# Fitting a minibinder against a strand and helix of an RNase H domain

Near the end of the target's chain, a methionine sits on a helix beside a long β-strand. It offers a binder a flexible, nonpolar side chain close to a row of backbone hydrogen-bonding sites. The target is a bacterial RNase H type-1 domain-containing protein, possibly just one domain of it.

Target sequence: MKDELKYRILKTLAETLDFTKTTQLITEVSKKQIQAFLFNLAETFKAQKLVNIYTDGAARGNPGEAGIGFVIIAEDEKVIIKKGRYIGRATNNEAEYHAILSALKEAKTIGVREVKIFADSELIVKQIKGEYRIKSEGLKPLYKEAMALLKEFDRYDIIHIVREKNKEADRLANQAIDAMAGVVI

Starting minibinder, 88 residues: MTYKLRVVITHNGKEVIITLILDEKVNELTFQLRDAEGKEYEQVEDLGERDGKRIYERNARKIMRAVRKFLRENPDATFIVDNIYIYN

The two are predicted to dock like this:
């Protein structure tokens, strides 16, 4: 929906105070489409100060067929978004970084001020915390991008968790790989 | 909830994008295609009282069967496949 049409819908509704009259005056879209626009617009004003993000990268070999998964959860424990992505061939560590990058880009789109990232790779967690040096030339650009994205938030934290506490992100990552191998669940 | 499947295929320097979206709030199914020449197509279907999730899953499976067939026939192609679940 073009911004000019969004403006006209909102201005017409504000001027008439009448949804039915608004739908009669704005004919480029259906009543359902106007309703969906208003619901989605209202959702953008929900304040999301902090989200919890669970991320996982998976590879079938090192390197191998790779996927990423993440879940973004609000402070009240409601799920906001889940995503699985097939990324082609990558190492395990590359997949883990790509999962974090994809999740941080989504958190930026949501517009939150603070993120907590939960990951089951101790190496990646320690690298991002500055406790381990990045020696791999392949990981350095991914690390640099991750740090640039993290600095755009008011606060961030990254926390190592055991794999058993990261099941949904793991499922999304593996499902993304399996869908490309012809396995359909 | 909103369900989204997005497939990006790159082959011989050209890109094809296939997107399938179900918006459960209005029970609306959207199919989008950007072909190898960059031309965009969109079809929006109001599902009415029908089972939107079942219809989405059926169409998603058809798309993925076609994508997997393309990969078998063109192993030098690269692609990204996103499955996205937006809670509202």
């Amino acid at each position: 929906m073009k911004d000019e049409l969004k403006y006209r819908i909102l201005k017409t509704l504000a001027e008439t105070l009448d949804f039915t009259k608004t739908t009669q005056l704005i004919t480029e879209v259906s009543k359902k489409q106007i309703q969906a626009f208003l619901f989605n617009l209202a959702e953008t004003f929900k304040a999301q100060k902090l989200v919890n993000i669970y991320t996982d990268g998976a590879a079938r070999g090192n390197p191998g067929e790779a996927g990423i998964g993440f879940v973004i959860i609000a402070e009240d424990e409601k799920v906001i978004i889940k995503k699985g992505r097939y990324i082609g061939r990558a190492t395990n560590n590359e997949a883990e970084y790509h999962a974090i990058l994809s999740a941080l880009k989504e958190a930026k789109t949501i517009g939150v001020r603070e993120v907590k990232i939960f990951a089951d790779s101790e190496l990646i967690v320690k690298q991002i915390k500055g406790e381990y040096r990045i020696k791999s030339e392949g990981l350095k650009p991914l690390y640099k991008e991750a740090m640039a994205l993290l600095k755009e938030f008011d606060r961030y934290d990254i926390i190592h968790i055991v794999r058993e506490k990261n099941k949904e992100a793991d499922r999304l990552a593996n499902q993304a790989i399996d869908a490309m191998a012809g396995v359909v669940i | 909830m909103t369900y989204k499947l997005r497939v990006v295929i790159t082959h011989n320097g050209k890109e094809v994008i296939i997107t399938l979206i179900l918006d459960e709030k209005v029970n609306e199914l959207t199919f989008q295609l950007r072909d190898a020449e960059g031309k965009e197509y969109e079809q929006v279907e109001d599902l009415g009282e029908r089972d939107g999730k079942r219809i989405y899953e059926r169409n998603a499976r058809k798309i993925m069967r076609a994508v997997r067939k393309f990969l078998r026939e063109n192993p030098d192609a690269t692609f990204i496949v996103d499955n996205i679940y937006i809670y509202n």

All structures and outcomes here were computed rather than measured, with each mutation judged by comparing predicted interfaces.

In the starting design, the binder's fifth strand paired with the target's strand. Binder V81, N83, Y85 and Y87 made backbone hydrogen bonds to target Y86, G84, K82 and I80, respectively, while the binder's first helix lay near target A179 and the methionine, M180. Each step was made from, and compared with, the best design so far, and only improvements were carried forward.

## Step 1: Y87W

Y87W, on the binder's pairing strand, was computed to be unfavorable. Tyrosine had rested against target V79, I80 and K82. Tryptophan kept those contacts and the backbone bond, and also reached target I81, so the contacts alone did not explain the decline.

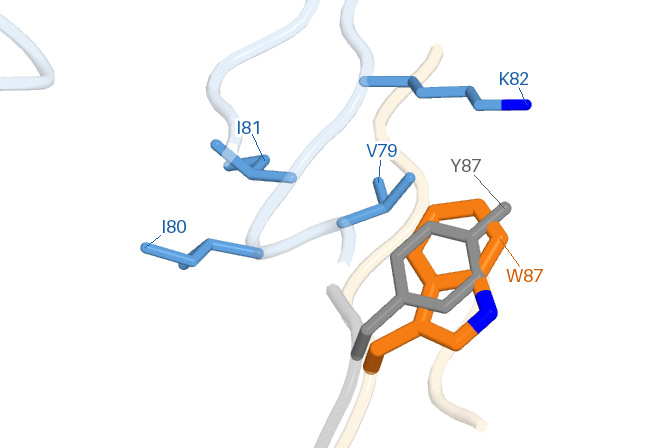
Y87W, with the old side chain in gray, the new one in orange, and target V79, I80, I81 and K82 in blue. Here and below, any dashes link polar atoms that lie close in one sampled model; only those that persist from model to model count as bonds in the text.

## Step 2: L71F, I80T, D82G and Y85L

Computed binding fell sharply with L71F in the helix and I80T, D82G and Y85L in the pairing strand. The model could not place this variant reliably. Binder D82 had formed salt bridges with target K83 and R85, which glycine cannot make, but the other mutations also altered residues near target M180, R85 and K82 and may have shared the blame.

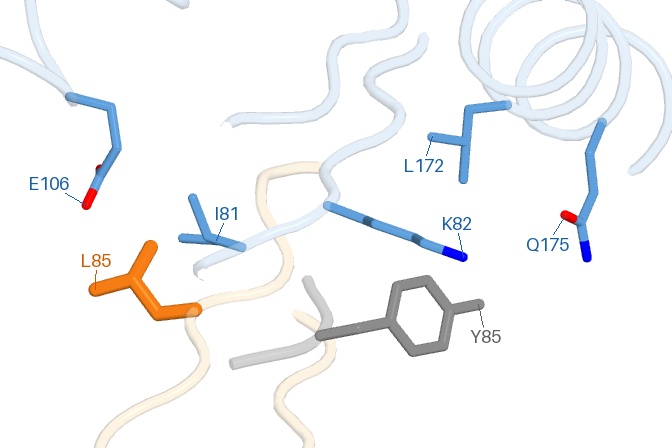
Y85L, laid onto the earlier design's pose, with target I81, K82, E106, L172 and Q175.

## Step 3: Y87E

With Y87E, the design was far less likely to bind, by the model. Glutamate retained contact only with target V79, losing the packing against target I80 and K82 and the backbone bond. A charged side chain seemed poorly suited to this largely nonpolar patch, even with a lysine nearby.

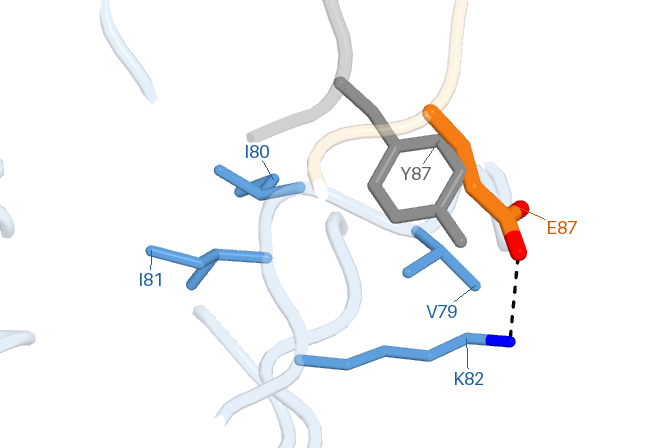
Y87E beside target V79, I80, I81 and K82.

## Step 4: N83L

Computed binding went up with N83L, in the middle of the pairing strand. Leucine preserved asparagine's backbone bond to target G84 and added packing against target Q175 and I185. The binder's helix also engaged target I185, with R61 and M64 touching it and R68 bonding to its backbone. A nonpolar side chain here probably helped seat the target's tail against the binder. N83L was carried forward.

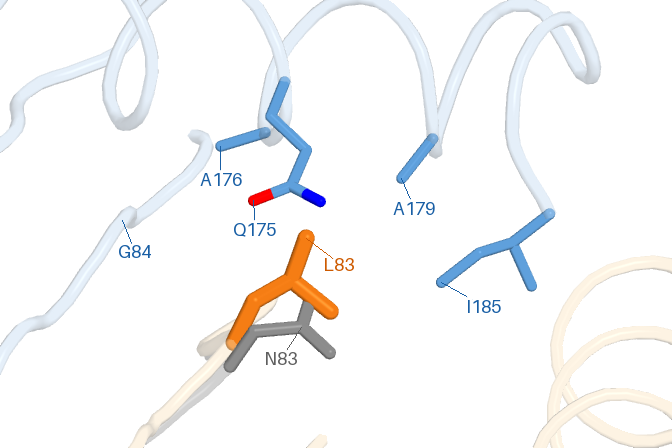
N83L among target G84, Q175, A176, A179 and I185.

## Step 5: Y87L

Y87L was computed to be strongly unfavorable. In the best design so far, the tyrosine also made a hydrogen bond to target K82. Leucine lost that bond and the packing against target I80, although the backbone pairing survived. Elsewhere, binder R68 lost its bond to target I185. Being hydrophobic was apparently not enough at position 87.

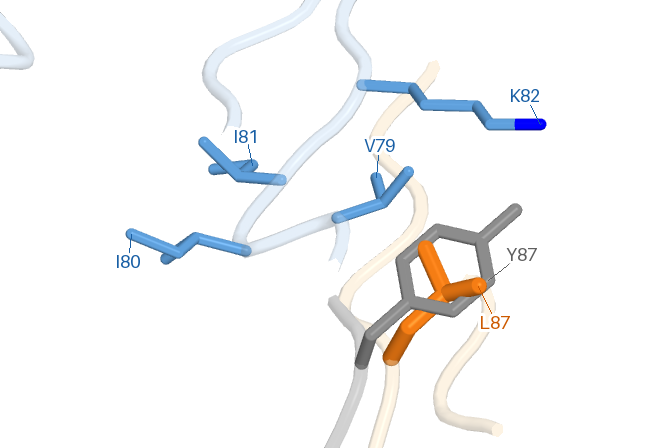
Y87L with target V79, I80, I81 and K82.

## Step 6: R6M, L71V, D82I and Y87G

Together, R6M, L71V, D82I and Y87G sent computed binding far down, leaving no trustworthy pose. Replacing R6, on the binder's first strand, removed a positive charge near target R85. Any benefit may have been overwhelmed by losing the binder's D82 carboxylate and Y87 ring, though the effects could not be separated.

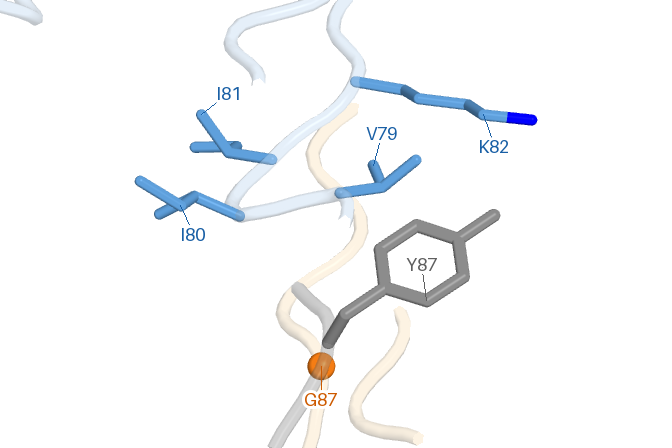
Y87G, overlaid on the earlier design's pose, with target V79, I80, I81 and K82.

## Step 7: F79I

F79I, early in the pairing strand, made the design more likely to bind, by the model. Phenylalanine had only grazed target Y86, whereas isoleucine settled against target M180. Binder V67 gained contact with that methionine as binder V81 lost it, and binder D46 formed a salt bridge with target K32. The smaller, branched side chain may have fitted better around the methionine. F79I was kept alongside N83L.

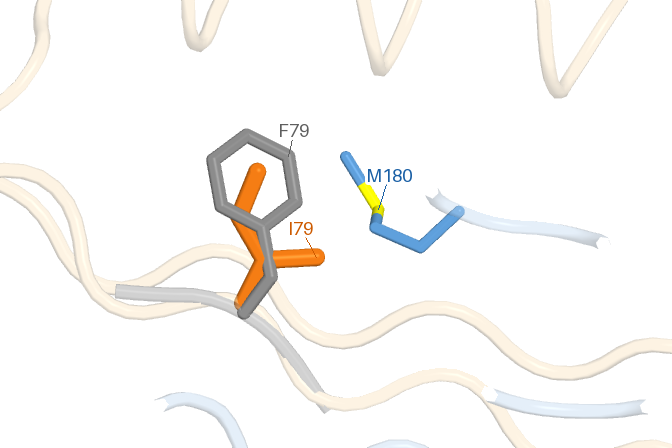
F79I beside target M180, with the old binder laid onto the new pose.

## Step 8: Y87M

Computed binding went down with Y87M. Methionine still lay against target V79, I80 and K82 and kept the backbone bond, but tyrosine's hydrogen bond to target K82 was gone. A flexible chain was probably an incomplete substitute for a flat ring with a polar tip.

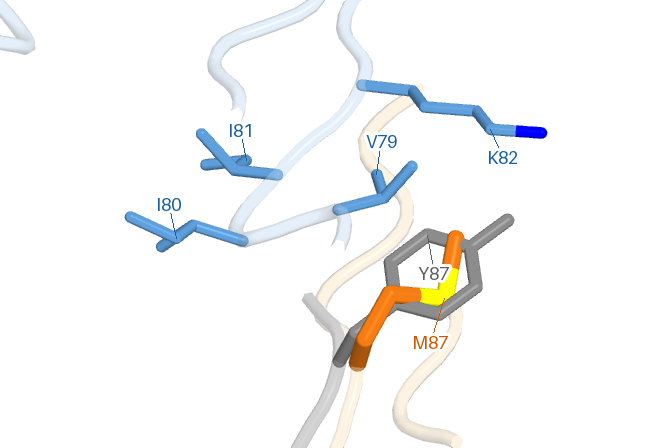
Y87M next to target V79, I80, I81 and K82.

## Step 9: V67L, I79Y, V81M and Y87F

The combination of V67L, I79Y, V81M and Y87F was computed to be unfavorable. Binder L67 stayed on target M180, binder Y79 hydrogen-bonded to target Y86, and binder M81 reached target A176 and M180. However, binder F87 lacked the hydroxyl for bonding to target K82, binder L71 left target M180, and the salt bridge to target K32 disappeared. No single mutation could be held responsible.

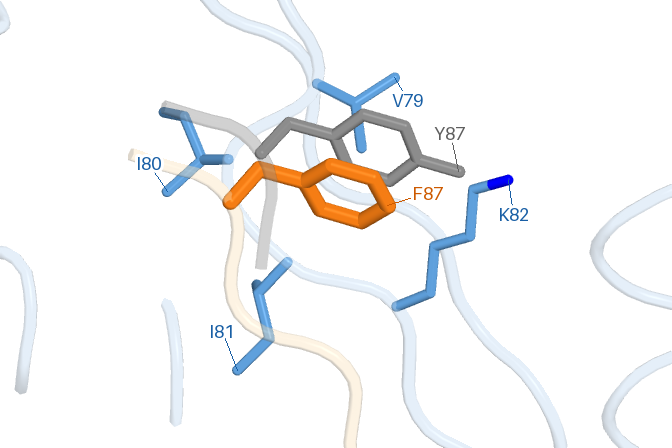
Y87F with target V79, I80, I81 and K82.

## Step 10: K25R

K25R, in a binder loop, left computed binding about the same. Lysine had brushed target F39, while arginine packed against it and hydrogen-bonded to target N40. These added contacts lay outside the main site and seemed to count for little, so K25 stayed.

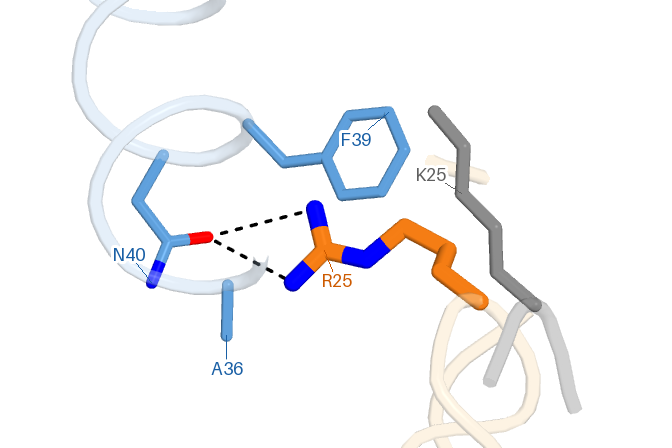
K25R near target A36, F39 and N40.

## Step 11: E28L

E28L, on the binder's third strand, was computed to be roughly neutral. Leucine leaned on target K32 and Q33, which glutamate had hardly reached. Closer contact with this outlying region again brought no predicted gain, and the mutation was set aside.

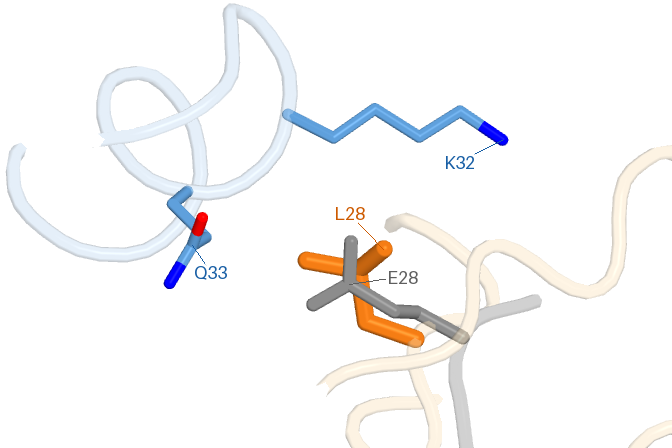
E28L beside target K32 and Q33.

## Step 12: E28H, M64T, V67W and R68H

Combining E28H with the helix mutations M64T, V67W and R68H made the design less likely to bind, by the model. Binder H28 had no lasting contact. Binder M64, V67 and R68 had all pressed against target M180, but threonine touched target I185 and tryptophan only skimmed the methionine. Binder H68 bonded to the backbone of target M180 instead of A179. Looser packing around the methionine was a plausible shared cause.

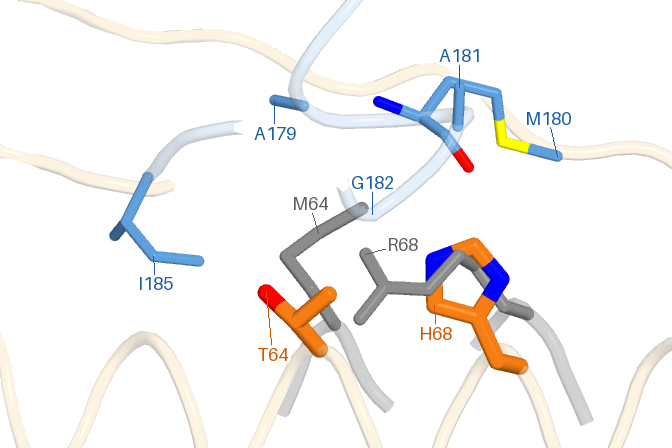
R68H and M64T with target A179, M180, A181, G182 and I185.

## Step 13: R61H

Computed binding was essentially unchanged by R61H, in the binder's helix. Like arginine, histidine lay against target I185, and it added a hydrogen bond to that residue's backbone. Either side chain appeared adequate there, and R61 was retained.

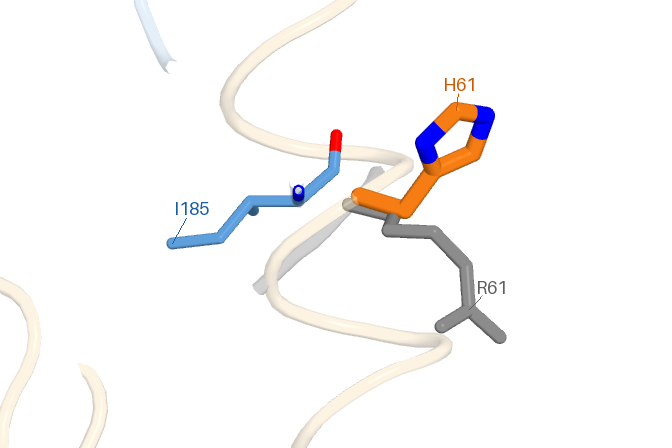
R61H next to target I185.

## Step 14: D82P

D82P was computed to be highly unfavorable, and no dependable complex emerged. Proline cannot replace aspartate's salt bridges to target K83 and R85. It also restricts the backbone and lacks an amide hydrogen, so it may have distorted the pairing strand as well.

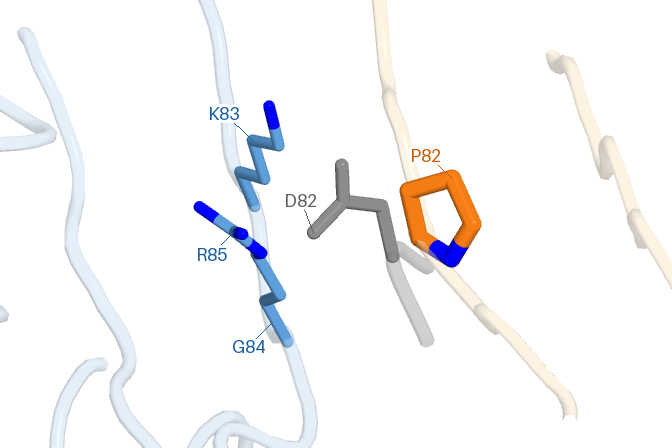
D82P with target K83, G84 and R85.

## Step 15: K25Y, E28N, V67M and I86Q

Computed binding dropped steeply with K25Y, E28N, V67M and I86Q. Binder Y25 found target Q35 and A36, while binder N28 remained marginal. At the main site, binder M67 lost hold of target M180, and binder Q86 scarcely reached target I81, where isoleucine had packed. Those nonpolar losses may have mattered most, but neither was tested alone.

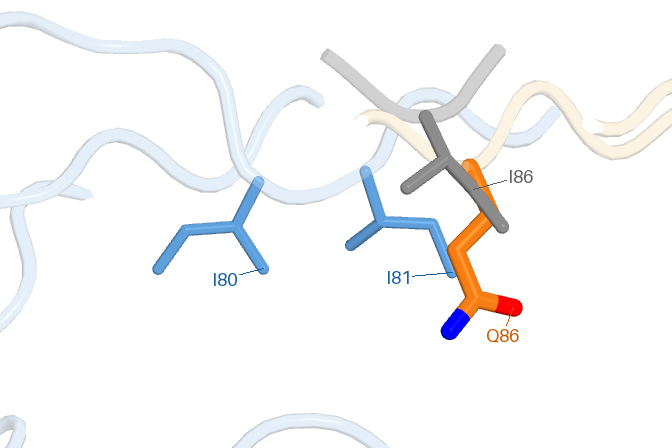
I86Q beside target I80 and I81.

## Step 16: D82L

By the model, D82L left the design much less likely to bind. Leucine still touched target R85 but lost contact with target K83 and made no salt bridges. Binder V67 and L71 also slipped off target M180. Because leucine generally suits a strand, this pointed to the missing negative charge more directly than proline had.

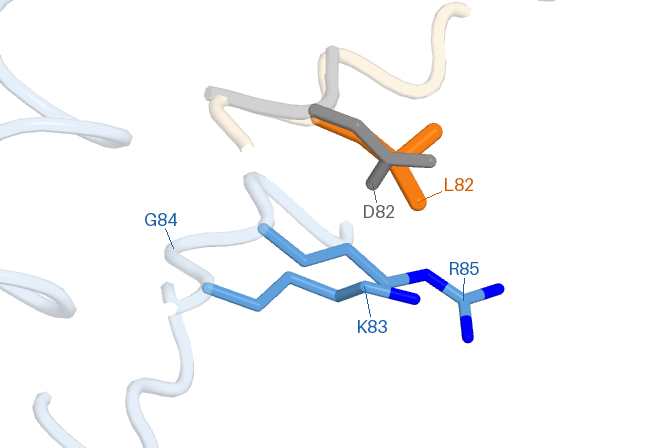
D82L near target K83, G84 and R85.

## Step 17: D46N, L71K, V81L and Y85V

As a group, D46N, L71K, V81L and Y85V were computed to be favorable. Binder L81 kept its backbone bond and packing with target Y86 and extended to target A179. Binder K71 stayed against target M180, presumably through its hydrocarbon stem, and binder I80 gained contact with target I87.

There were losses too. N46, on the binder's fourth strand, gave up the salt bridge to target K32. Binder V85 kept its backbone bond but shed tyrosine's packing on target K82 and L172 and its hydrogen bond to target Q175. Leucine's longer reach or valine's preference for strands may have helped, though no mutation was isolated. All four were carried forward.

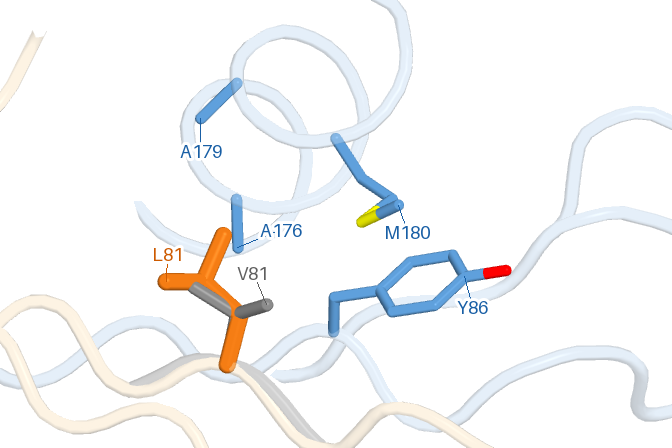
V81L among target Y86, A176, A179 and M180.

## Step 18: R68F

R68F, in the binder's helix, lowered computed binding. Arginine had hydrogen-bonded to the backbone of target A179 and I185 while lying against target M180 and G182. Phenylalanine kept that packing and added target A181, but could not donate hydrogen bonds. The end of the target's helix appeared to favor a long polar partner, and R68 stayed.

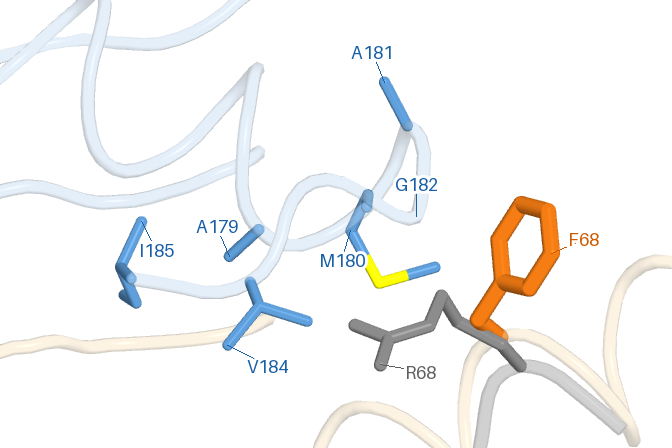
R68F with target A179, M180, A181, G182, V184 and I185.

## What the predictions favor at this site

The best design overall came from step 17 and carried D46N, L71K, F79I, V81L, N83L and Y85V. Its computed binding was far above that of the start, and its interface was predicted with confidence.

Final sequence: MTYKLRVVITHNGKEVIITLILDEKVNELTFQLRDAEGKEYEQVENLGERDGKRIYERNARKIMRAVRKFKRENPDATIILDLIVIYN

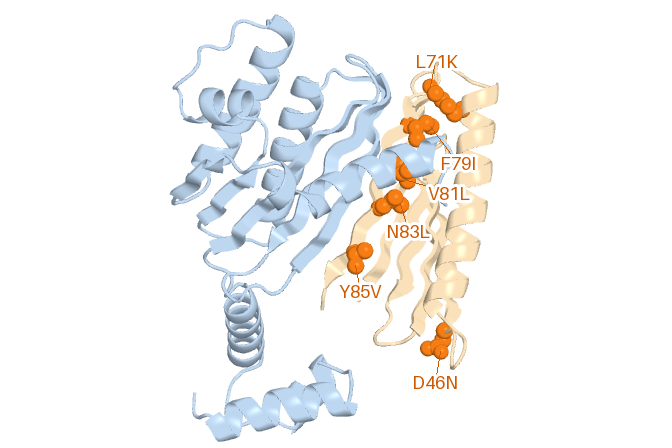
The final complex, with the target in pale blue, the binder in pale orange, and side chains that differ from the start as orange spheres.

The predictions favored a binder strand paired through its backbone with target I80, K82, G84 and Y86. Along it, binder D82 supplied a negative charge for target K83 and R85. Binder Y87 covered target V79, I80 and K82 and outranked every replacement. Among its single mutations, those that lost packing against target I80 fared worst.

The target's helix and tail favored aliphatic partners, namely binder I79 against target M180 and binder L83 against target Q175 and I185. Binder L81 and V85 had support only as part of a group. On the binder's helix, M64 and V67 flanked the methionine, and R68 donated hydrogen bonds to the neighboring target backbone.

By the model, the things to avoid were replacing binder D82 or Y87, trading binder R68 for a nonpolar ring and, less certainly, loosening the packing on target M180 or I81. Extra contacts with the target's K32 to N40 region brought no clear predicted benefit.